The target was a DUF3052 domain-containing protein from Actinomycetes.

Target sequence: MGLVSMADPTPSAPQARKLGLKPGLRLAVINQPAGWSFAEAPVDLELVNEGPADVILAFFTTMAEVADRYPVLGERIRPAGGLWIAWPRRAAGHRSDIDGDVLRELILPTGLVDNKNAAIDEDWSGLRFVWRLNQR

Starting antibody Fv, with its heavy chain (HC) and light chain (LC) each numbered sequentially: VH: QITLKESGPTLVKPTQTLTLTCTFSGFSLSTTGLEISWIRQPPGKALEWLASIFSNDRKFNNPSLKSRLTVTKDTSKNQVVLTMTNMDPVDTATYYCARRSFDGRKNEIKAIWGQGTLVTVSS VL: DIQMTQSPSSLSTSVGDRVTITCRASQDKLSDVAWYQQKPGKAPKLLIYADDKLESGVASRFSGSGSGTDFTFTISSLQPEDVATYFCQQLSFELTTFGQGTKLEIK

In silico complex, binder last:
């Protein structure tokens, strides 16, 4: 890992900026892994367990879990929120049947579209899905 | 090695329908997570997205072109076809096809473009 | 609709100079920005994707930065072969959101 090349979290926490976490937003975290936490605790956000959300961060380890849950999560972000699907990061040596191609094949037919890809952290890859403008 | 090549007429008269074909090599249109797009560029002007078709046949058109566009694919020929009706001189542009896919090894989205074909709309 | 406003529209500078081109998105959709180089008669060539990631085989003098609505493309030391038009693109939706381009020339 690059020591100095990592973004300084003080002026804008890099993970929070990457995920779109801003004051006043409703955040849902789905299937948070045991022992996992944000690099810096999000502040001034409303943590929600159910109902509408502006940002959803959902952790999955299998495509079966994704297929089961994403339709409900997609409805929770209407009309303008974002659904982050996080899965075990292959570059960190983790294995799963999830990757971006399979996610796109599953999800794009619904009118959700990926608009950002990023490593959530060292262990988790992510794709952010939003509703296409003509689906509002 | 992946390549895309645009083909079709280089000259079209106003009101005619343009049909362009994008032919692919080095991959199959049945590949999962695949998006093929048509983009045009009028001479000296910005790129403009026209339409996309996804590996599962879902289609999206640029709303500003008001249903003038049809995109279809033929997996057996490894081709995607754009049809654009009621051509006008302002539609004169270089037309590109492009492929967008996810590279799971690098966790990145890749884009590969064809070389483009100039279409002139003139009497 | 998201619009990408690119500036400047043209730029003339000297070999070895630092070049800076900016794009501003009309809305923050948390989407990636890509930067393309286009030479006359050629298809656009991807240089930078995901805001700041250098495409394979692209020279290290090219870089990208920014987030939210403000994005910057930089050539650290301009070379003669860098004469081209440069475009930003928001990759979030339909590939519909391109900047209008910046024509870069050498004095």
């Amino acid at each position: 890992m690059g020591l100095v090349s990592m973004a300084d979290p003080t002026p804008s926490a890099p993970q929070a900026r990457k995920l779109g976490l801003k004051p006043g937003l409703r955040l849902a975290v789905i299937n948070q892994p045991a022992g996992w936490s944000f690099a810096e605790a999000p502040v001034d956000l409303e943590l929600v367990n159910e109902g509408p959300a502006d940002v959803i961060l959902a952790f999955f380890t299998t495509m079966a879990e994704v297929a089961d849950r994403y339709p409900v999560l997609g409805e929770r972000i209407r009309p303008a929120g974002g659904l982050w699907i996080a899965w075990p990061r292959r570059a960190a040596g983790h294995r799963s049947d999830i990757d971006g191609d399979v996610l796109r094949e599953l999800i794009l037919p619904t009118g959700l579209v990926d608009n950002k890809n990023a490593a959530i952290d060292e262990d988790w890859s992510g794709l952010r899905f939003v509703w296409r403008l003509n689906q509002r | 090695q992946i390549t895309l090549k645009e083909s079709g007429p280089t000259l079209v008269k106003p009101t005619q329908t343009l049909t362009l074909t994008c032919t692919f090599s080095g991959f199959s249109l049945s590949t999962t997570g695949l998006e093929i797009s048509w983009i045009r560029q009028p001479p000296g002007k910005a790129l403009e997205w026209l339409a996309s078709i996804f590996s599962n046949d879902r289609k999206f058109n640029n709303p500003s072109l008001k249903s003038r566009l049809t995109v279809t694919k033929d997996t057996s020929k490894n081709q995607v076809v754009l049809t654009m009706t009621n051509m006008d001189p302002v539609d004169t542009a270089t037309y590109y096809c492009a492929r967008r896919s996810f590279d799971g090894r690098k966790n990145e989205i890749k884009a590969i473009w064809g070389q483009g074909t100039l279409v002139t709309v003139s009497s | 609709d998201i619009q990408m406003t690119q500036s400047p529209s043209s730029l003339s500078t000297s070999v070895g100079d630092r070049v800076t081109i900016t794009c501003r998105a009309s809305q923050d959709k948390l989407s990636d920005v890509a930067w393309y180089q286009q030479k006359p008669g050629k298809a656009p060539k991807l240089l930078i994707y995901a805001d700041d990631k250098l495409e394979s085989g692209v020279a290290s003098r090219f870089s990208g930065s920014g987030s939210g609505t403000d994005f910057t493309f930089t050539i650290s030391s301009l070379q003669p072969e860098d004469v081209a038009t440069y475009f930003c693109q928001q990759l979030s939706f339909e590939l519909t959101t391109f900047g209008q381009g910046t024509k870069l020339e050498i004095k």

All structures and binding effects were computed rather than measured.

The first design carried HC Asn107Ile, which was predicted to compromise binding. In CDR-H3, the backbone of Asn107 had hydrogen-bonded to target Asn117. The variant could not be placed reliably on the target, perhaps because a branched, nonpolar side chain suited this polar site poorly. The starting Fv remained the current lead.

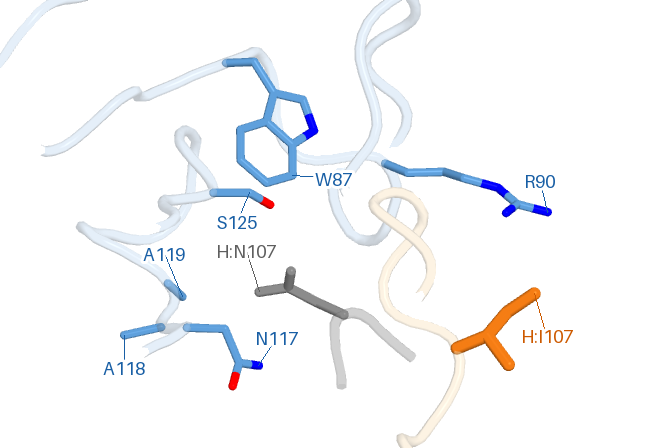
HC Asn107Ile, with the old side chain in gray, the new one in orange, and target residues including Asn117, Ala119 and Ser125 in blue. Throughout, dashed lines are the polar contacts of just the one model drawn; a bond that most other predictions lack is treated as absent in the text.

For the design carrying LC Asp32Tyr, the modelled association was disfavored relative to the current lead. This CDR-L1 aspartate had formed a salt bridge with target Lys116 and a backbone-to-backbone hydrogen bond with target Asn115. No dependable complex emerged with tyrosine, whose bulk and lack of charge probably spoiled that arrangement.

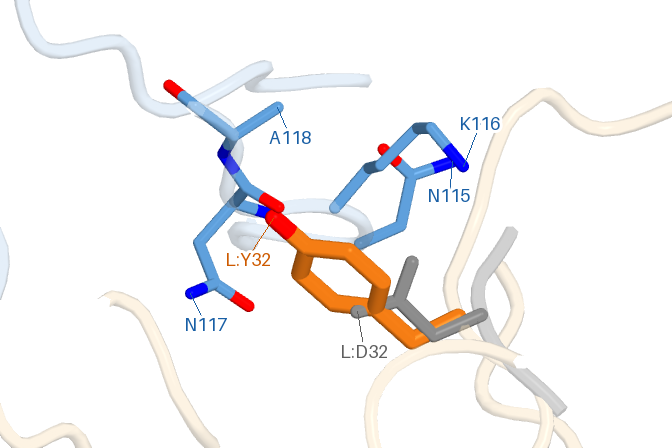
LC Asp32Tyr beside target Asn115, Lys116, Asn117 and Ala118.

With HC Glu108Lys installed, the Fv was expected to bind about as well as before. Either side chain at this CDR-H3 position only grazed target Asn117, which may explain why reversing the charge mattered so little. The replacement was not kept.

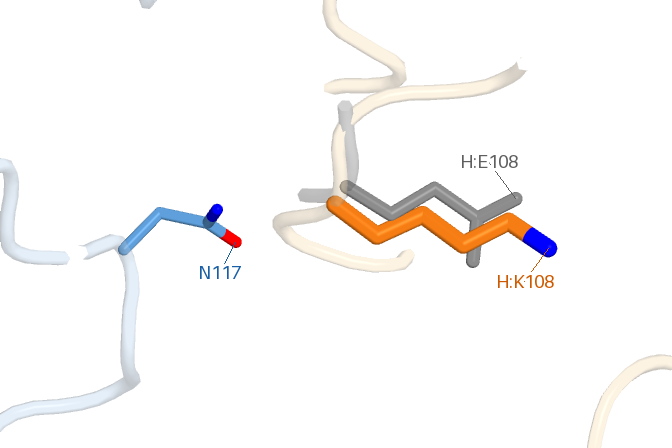
HC Glu108Lys near target Asn117.

The HC Lys106Asp replacement greatly enhanced predicted affinity, and this design became the current lead. The CDR-H3 lysine had made no lasting contact. Aspartate rested against target Arg89 and Arg90 and hydrogen-bonded to target Ser125 and the backbone of Arg90 and Ala91. A short, acidic side chain plausibly suited a loop whose arginines would repel lysine.

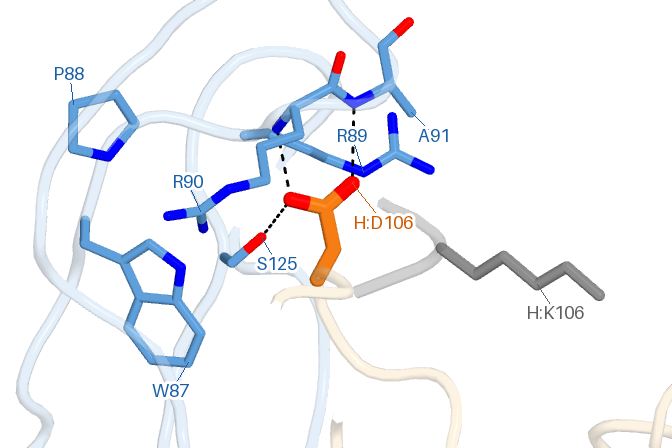
HC Lys106Asp with target Arg89, Arg90, Ala91 and Ser125.

Making HC Thr32Phe and HC Ser55Arg together was predicted to compromise binding severely. Thr32 in CDR-H1 had just reached target Glu105, while Ser55 in CDR-H2 had hydrogen-bonded to it. The variant had no well-defined binding mode. Two larger side chains may have crowded the target helix, but this design could not separate their effects, and it was set aside.

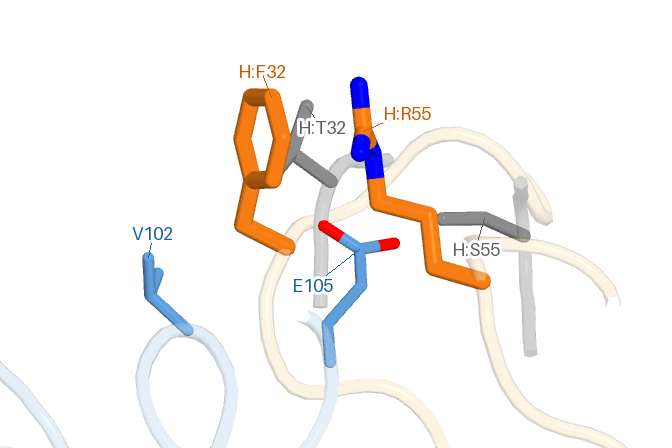
HC Thr32Phe and HC Ser55Arg near target Val102 and Glu105.

For the design bearing LC Lys29Asp, the computed association was strongly disfavored, leaving the current lead unchanged. Lys29 in CDR-L1 had hydrogen-bonded through its backbone to target Asn115 and Arg128, whereas the variant's placement was uncertain. Since aspartate offers the same backbone groups, those contacts did not explain the loss.

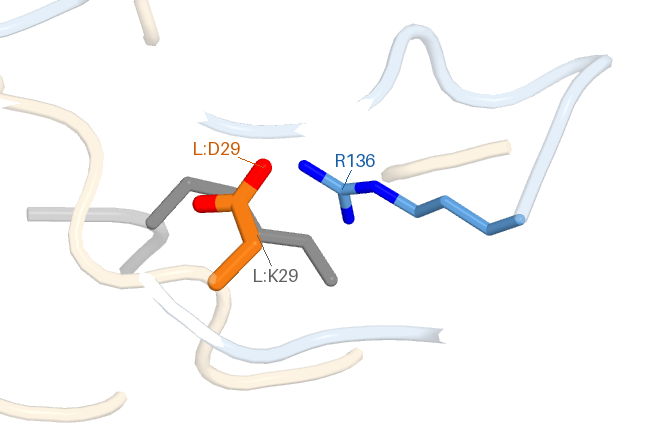
LC Lys29Asp shown with target Arg136.

With HC Arg58Val in place, the Fv was predicted to be a superior binder and became the current lead. Arginine at this CDR-H2 position had leaned on target Pro109, while valine lay against both Leu108 and Pro109. Nearby, HC Phe60 gained a contact with target Val113. A compact hydrocarbon side chain seemed to match this nonpolar patch better than a long, charged one.

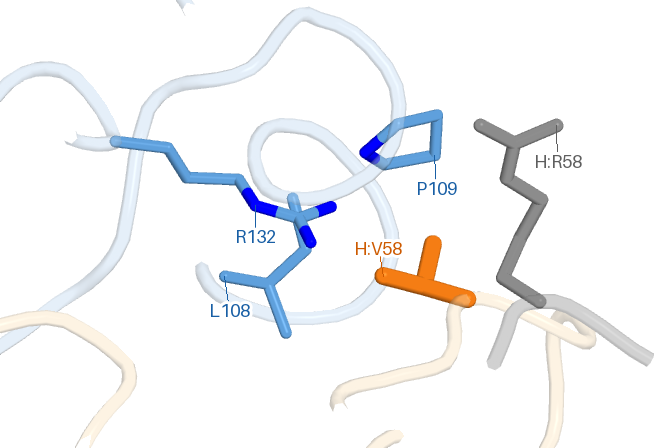
HC Arg58Val with target Leu108, Pro109 and Arg132.

The LC Glu94Leu replacement sharply reduced modelled affinity and was dropped. In CDR-L3, the glutamate had lain against target Arg132 and formed a salt bridge with it. Leucine yielded no trustworthy complex, suggesting that nonpolar contact could not stand in for the charge pair.

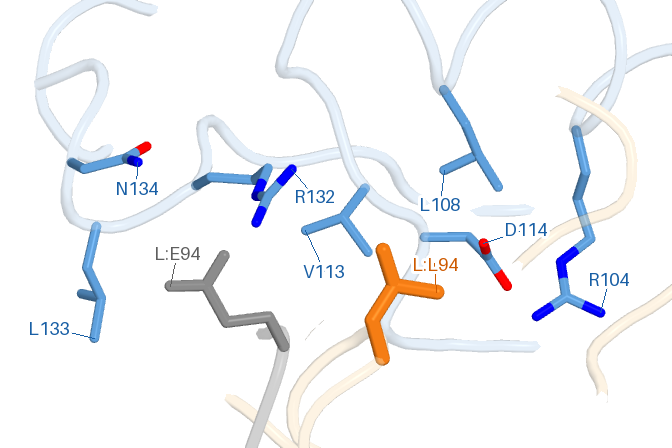
LC Glu94Leu amid target residues including Val113, Arg132 and Leu133.

When LC Lys29Asp and LC Phe93Gly were made together, predicted binding improved, and both passed into the current lead. The backbone of LC residue 29, bonded to target Asn115 beforehand, now reached Arg128 as well. In CDR-L3, Phe93 had contacted target Val130, Leu133 and Arg136, whereas glycine merely brushed Val113, Asp114 and Asn115. Removing the ring may have let the light-chain loops settle differently. However, Lys29Asp had fared badly alone in an earlier lead, and Phe93Gly was not tested singly, so neither could take the credit.

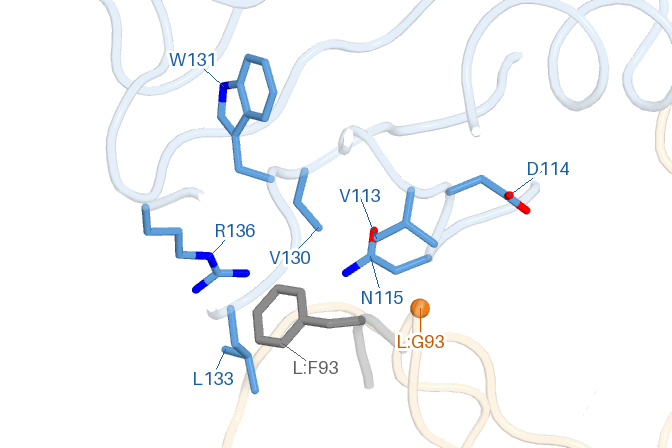
LC Phe93Gly with target residues including Val113, Asn115, Val130 and Leu133.

For the design combining HC Ser101Tyr and LC Asp29Asn, association was computed to be less favorable than for the current lead. Tyrosine in CDR-H3, like serine, scarcely met target Asp101, and LC Asn29 kept the backbone bonds to target Asn115 and Arg128. Yet HC Thr32, Asp103 and Gly104 all lost their contacts with target Asp101. The larger ring might have displaced CDR-H3, although the lost light-chain charge could also have contributed.

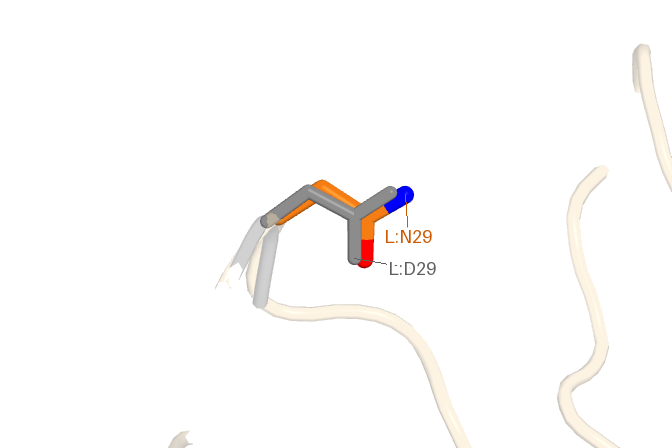
LC Asp29Asn, with no target residue close enough to be drawn.

With HC Phe54Tyr installed, the Fv was modelled as a roughly equivalent binder. Both CDR-H2 rings sat against target Arg104 and Leu108, and tyrosine added a hydrogen bond to Arg104. That bond may only have repaid the cost of taking the hydroxyl out of water. Phenylalanine was retained.

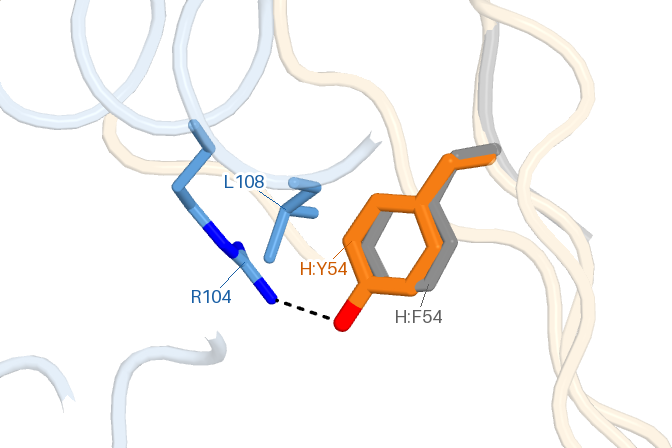
HC Phe54Tyr beside target Arg104 and Leu108.

The HC Asn56Ser replacement was essentially neutral for predicted affinity and was not adopted. The CDR-H2 asparagine had touched target Glu105 and hydrogen-bonded to its backbone, while the shorter serine only skimmed Glu105 and Pro109. HC Asp103 and Gly104 lost their bonds to target Asp101, but a new backbone bond from HC Lys59 to target Arg132 possibly compensated.

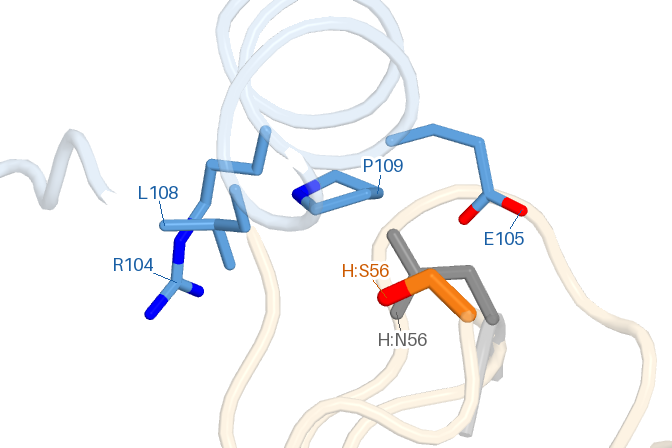
HC Asn56Ser with target Arg104, Glu105, Leu108 and Pro109.

Introducing HC Thr32Phe with HC Asp103Asn was expected to leave binding much as it was, so the current lead stood. Phenylalanine covered target Asp101, Val102 and Glu105 as threonine had, and Asn103 in CDR-H3 preserved the backbone bond to target Asp101. This tolerance of Phe32 cast suspicion on HC Ser55Arg in the earlier pair, though the surrounding sequence had since changed.

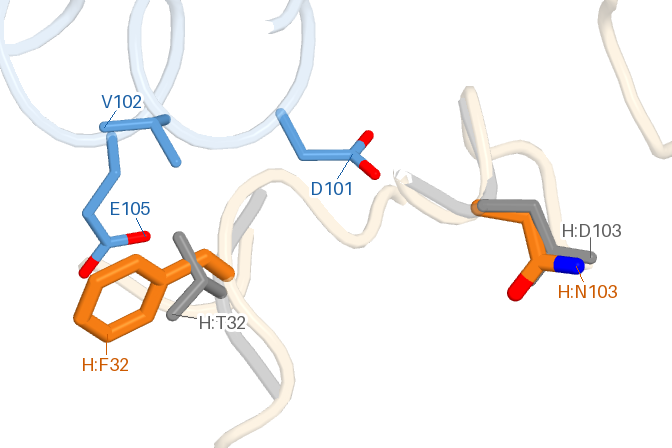
HC Thr32Phe and HC Asp103Asn with target Asp101, Val102 and Glu105.

For the design carrying HC Asp106Phe, the predicted association was disfavored relative to the current lead. The ring contacted only target Ala91, giving up aspartate's packing against Arg89 and Arg90 and its hydrogen bonds to the target loop and Ser125. Together with the lysine result, this suggested that the site rewarded a small, negatively charged hydrogen-bond acceptor, beyond the mere absence of positive charge.

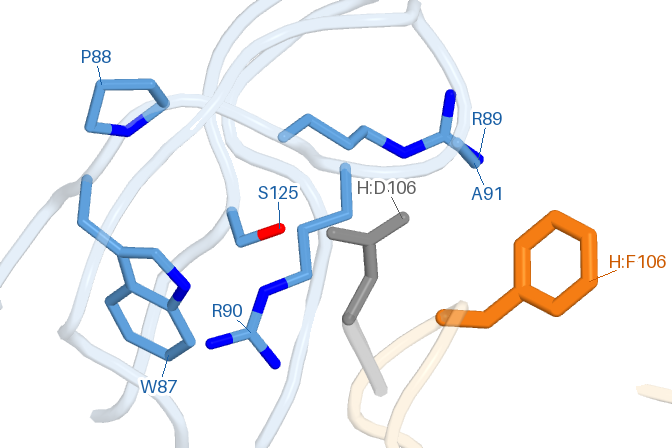
HC Asp106Phe with target Arg89, Arg90, Ala91 and Ser125.

With LC Glu94Asp in place, the Fv was computed to be a comparable binder, and glutamate stayed. The shorter acid relinquished its contacts with target Leu133 but still formed the salt bridge with Arg132. Set against the leucine result, this implied that charge mattered more here than reach.

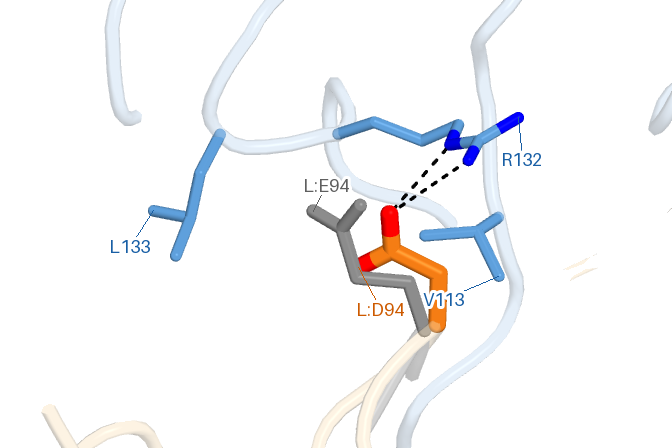
LC Glu94Asp near target Val113, Arg132 and Leu133.

The LC Leu30Asn replacement had little effect on modelled affinity and was not carried forward. The CDR-L1 leucine had rested on target Gly20 and Arg128. Asparagine left Gly20 but stayed against Arg128 and hydrogen-bonded to it, apparently an even exchange.

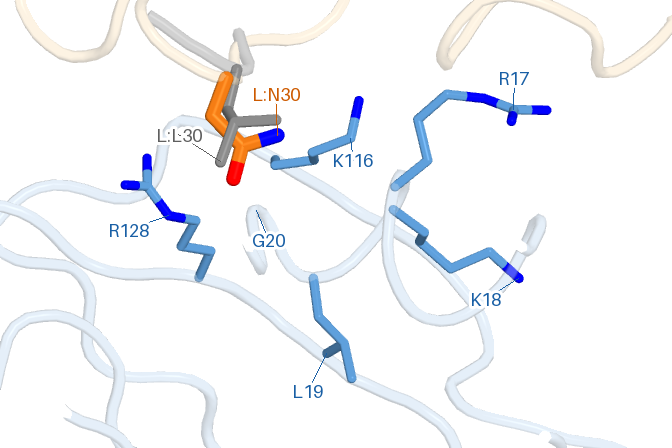
LC Leu30Asn with target residues including Gly20, Lys116 and Arg128.

The best design overall carried HC Arg58Val, HC Lys106Asp, LC Lys29Asp and LC Phe93Gly. Its complex was modelled with confidence, and its predicted binding far surpassed that of the starting Fv.

Final sequence: VH: QITLKESGPTLVKPTQTLTLTCTFSGFSLSTTGLEISWIRQPPGKALEWLASIFSNDVKFNNPSLKSRLTVTKDTSKNQVVLTMTNMDPVDTATYYCARRSFDGRDNEIKAIWGQGTLVTVSS VL: DIQMTQSPSSLSTSVGDRVTITCRASQDDLSDVAWYQQKPGKAPKLLIYADDKLESGVASRFSGSGSGTDFTFTISSLQPEDVATYFCQQLSGELTTFGQGTKLEIK

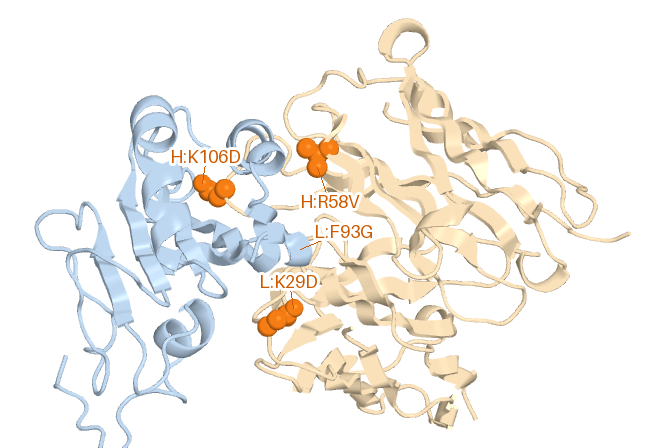
The whole final complex, with the target in pale blue, the binder in pale orange, and side chains that differ from the start as orange spheres.

The predictions favored a binder that met this target's basic residues with well-placed acids: aspartate at HC 106 beside target Arg89 and Arg90, aspartate at LC 32 against target Lys116, and either acid at LC 94 against target Arg132. They also favored a small polar residue, asparagine, at HC 107, which in the final complex hydrogen-bonded to target Asn117, Ala119, Ser125 and Gly126. The nonpolar patch at target Leu108 and Pro109 was best served by compact valine at HC 58, with phenylalanine or tyrosine at HC 54. HC Phe102 packed broadly, and HC Glu35, LC Asp28 and LC Asp51 supplied further salt bridges, though these positions were never varied.

Aspartate at LC 29 was favored only in a design that also had glycine at LC 93, so the two were best regarded as a pair. HC 56, HC 108 and LC 30 tolerated the replacements tried. The predictions argued against lysine at HC 106, against enlarging HC 32 and HC 55 together, and most consistently against exchanging the polar anchors at HC 106, HC 107, LC 32 and LC 94 for nonpolar or aromatic side chains.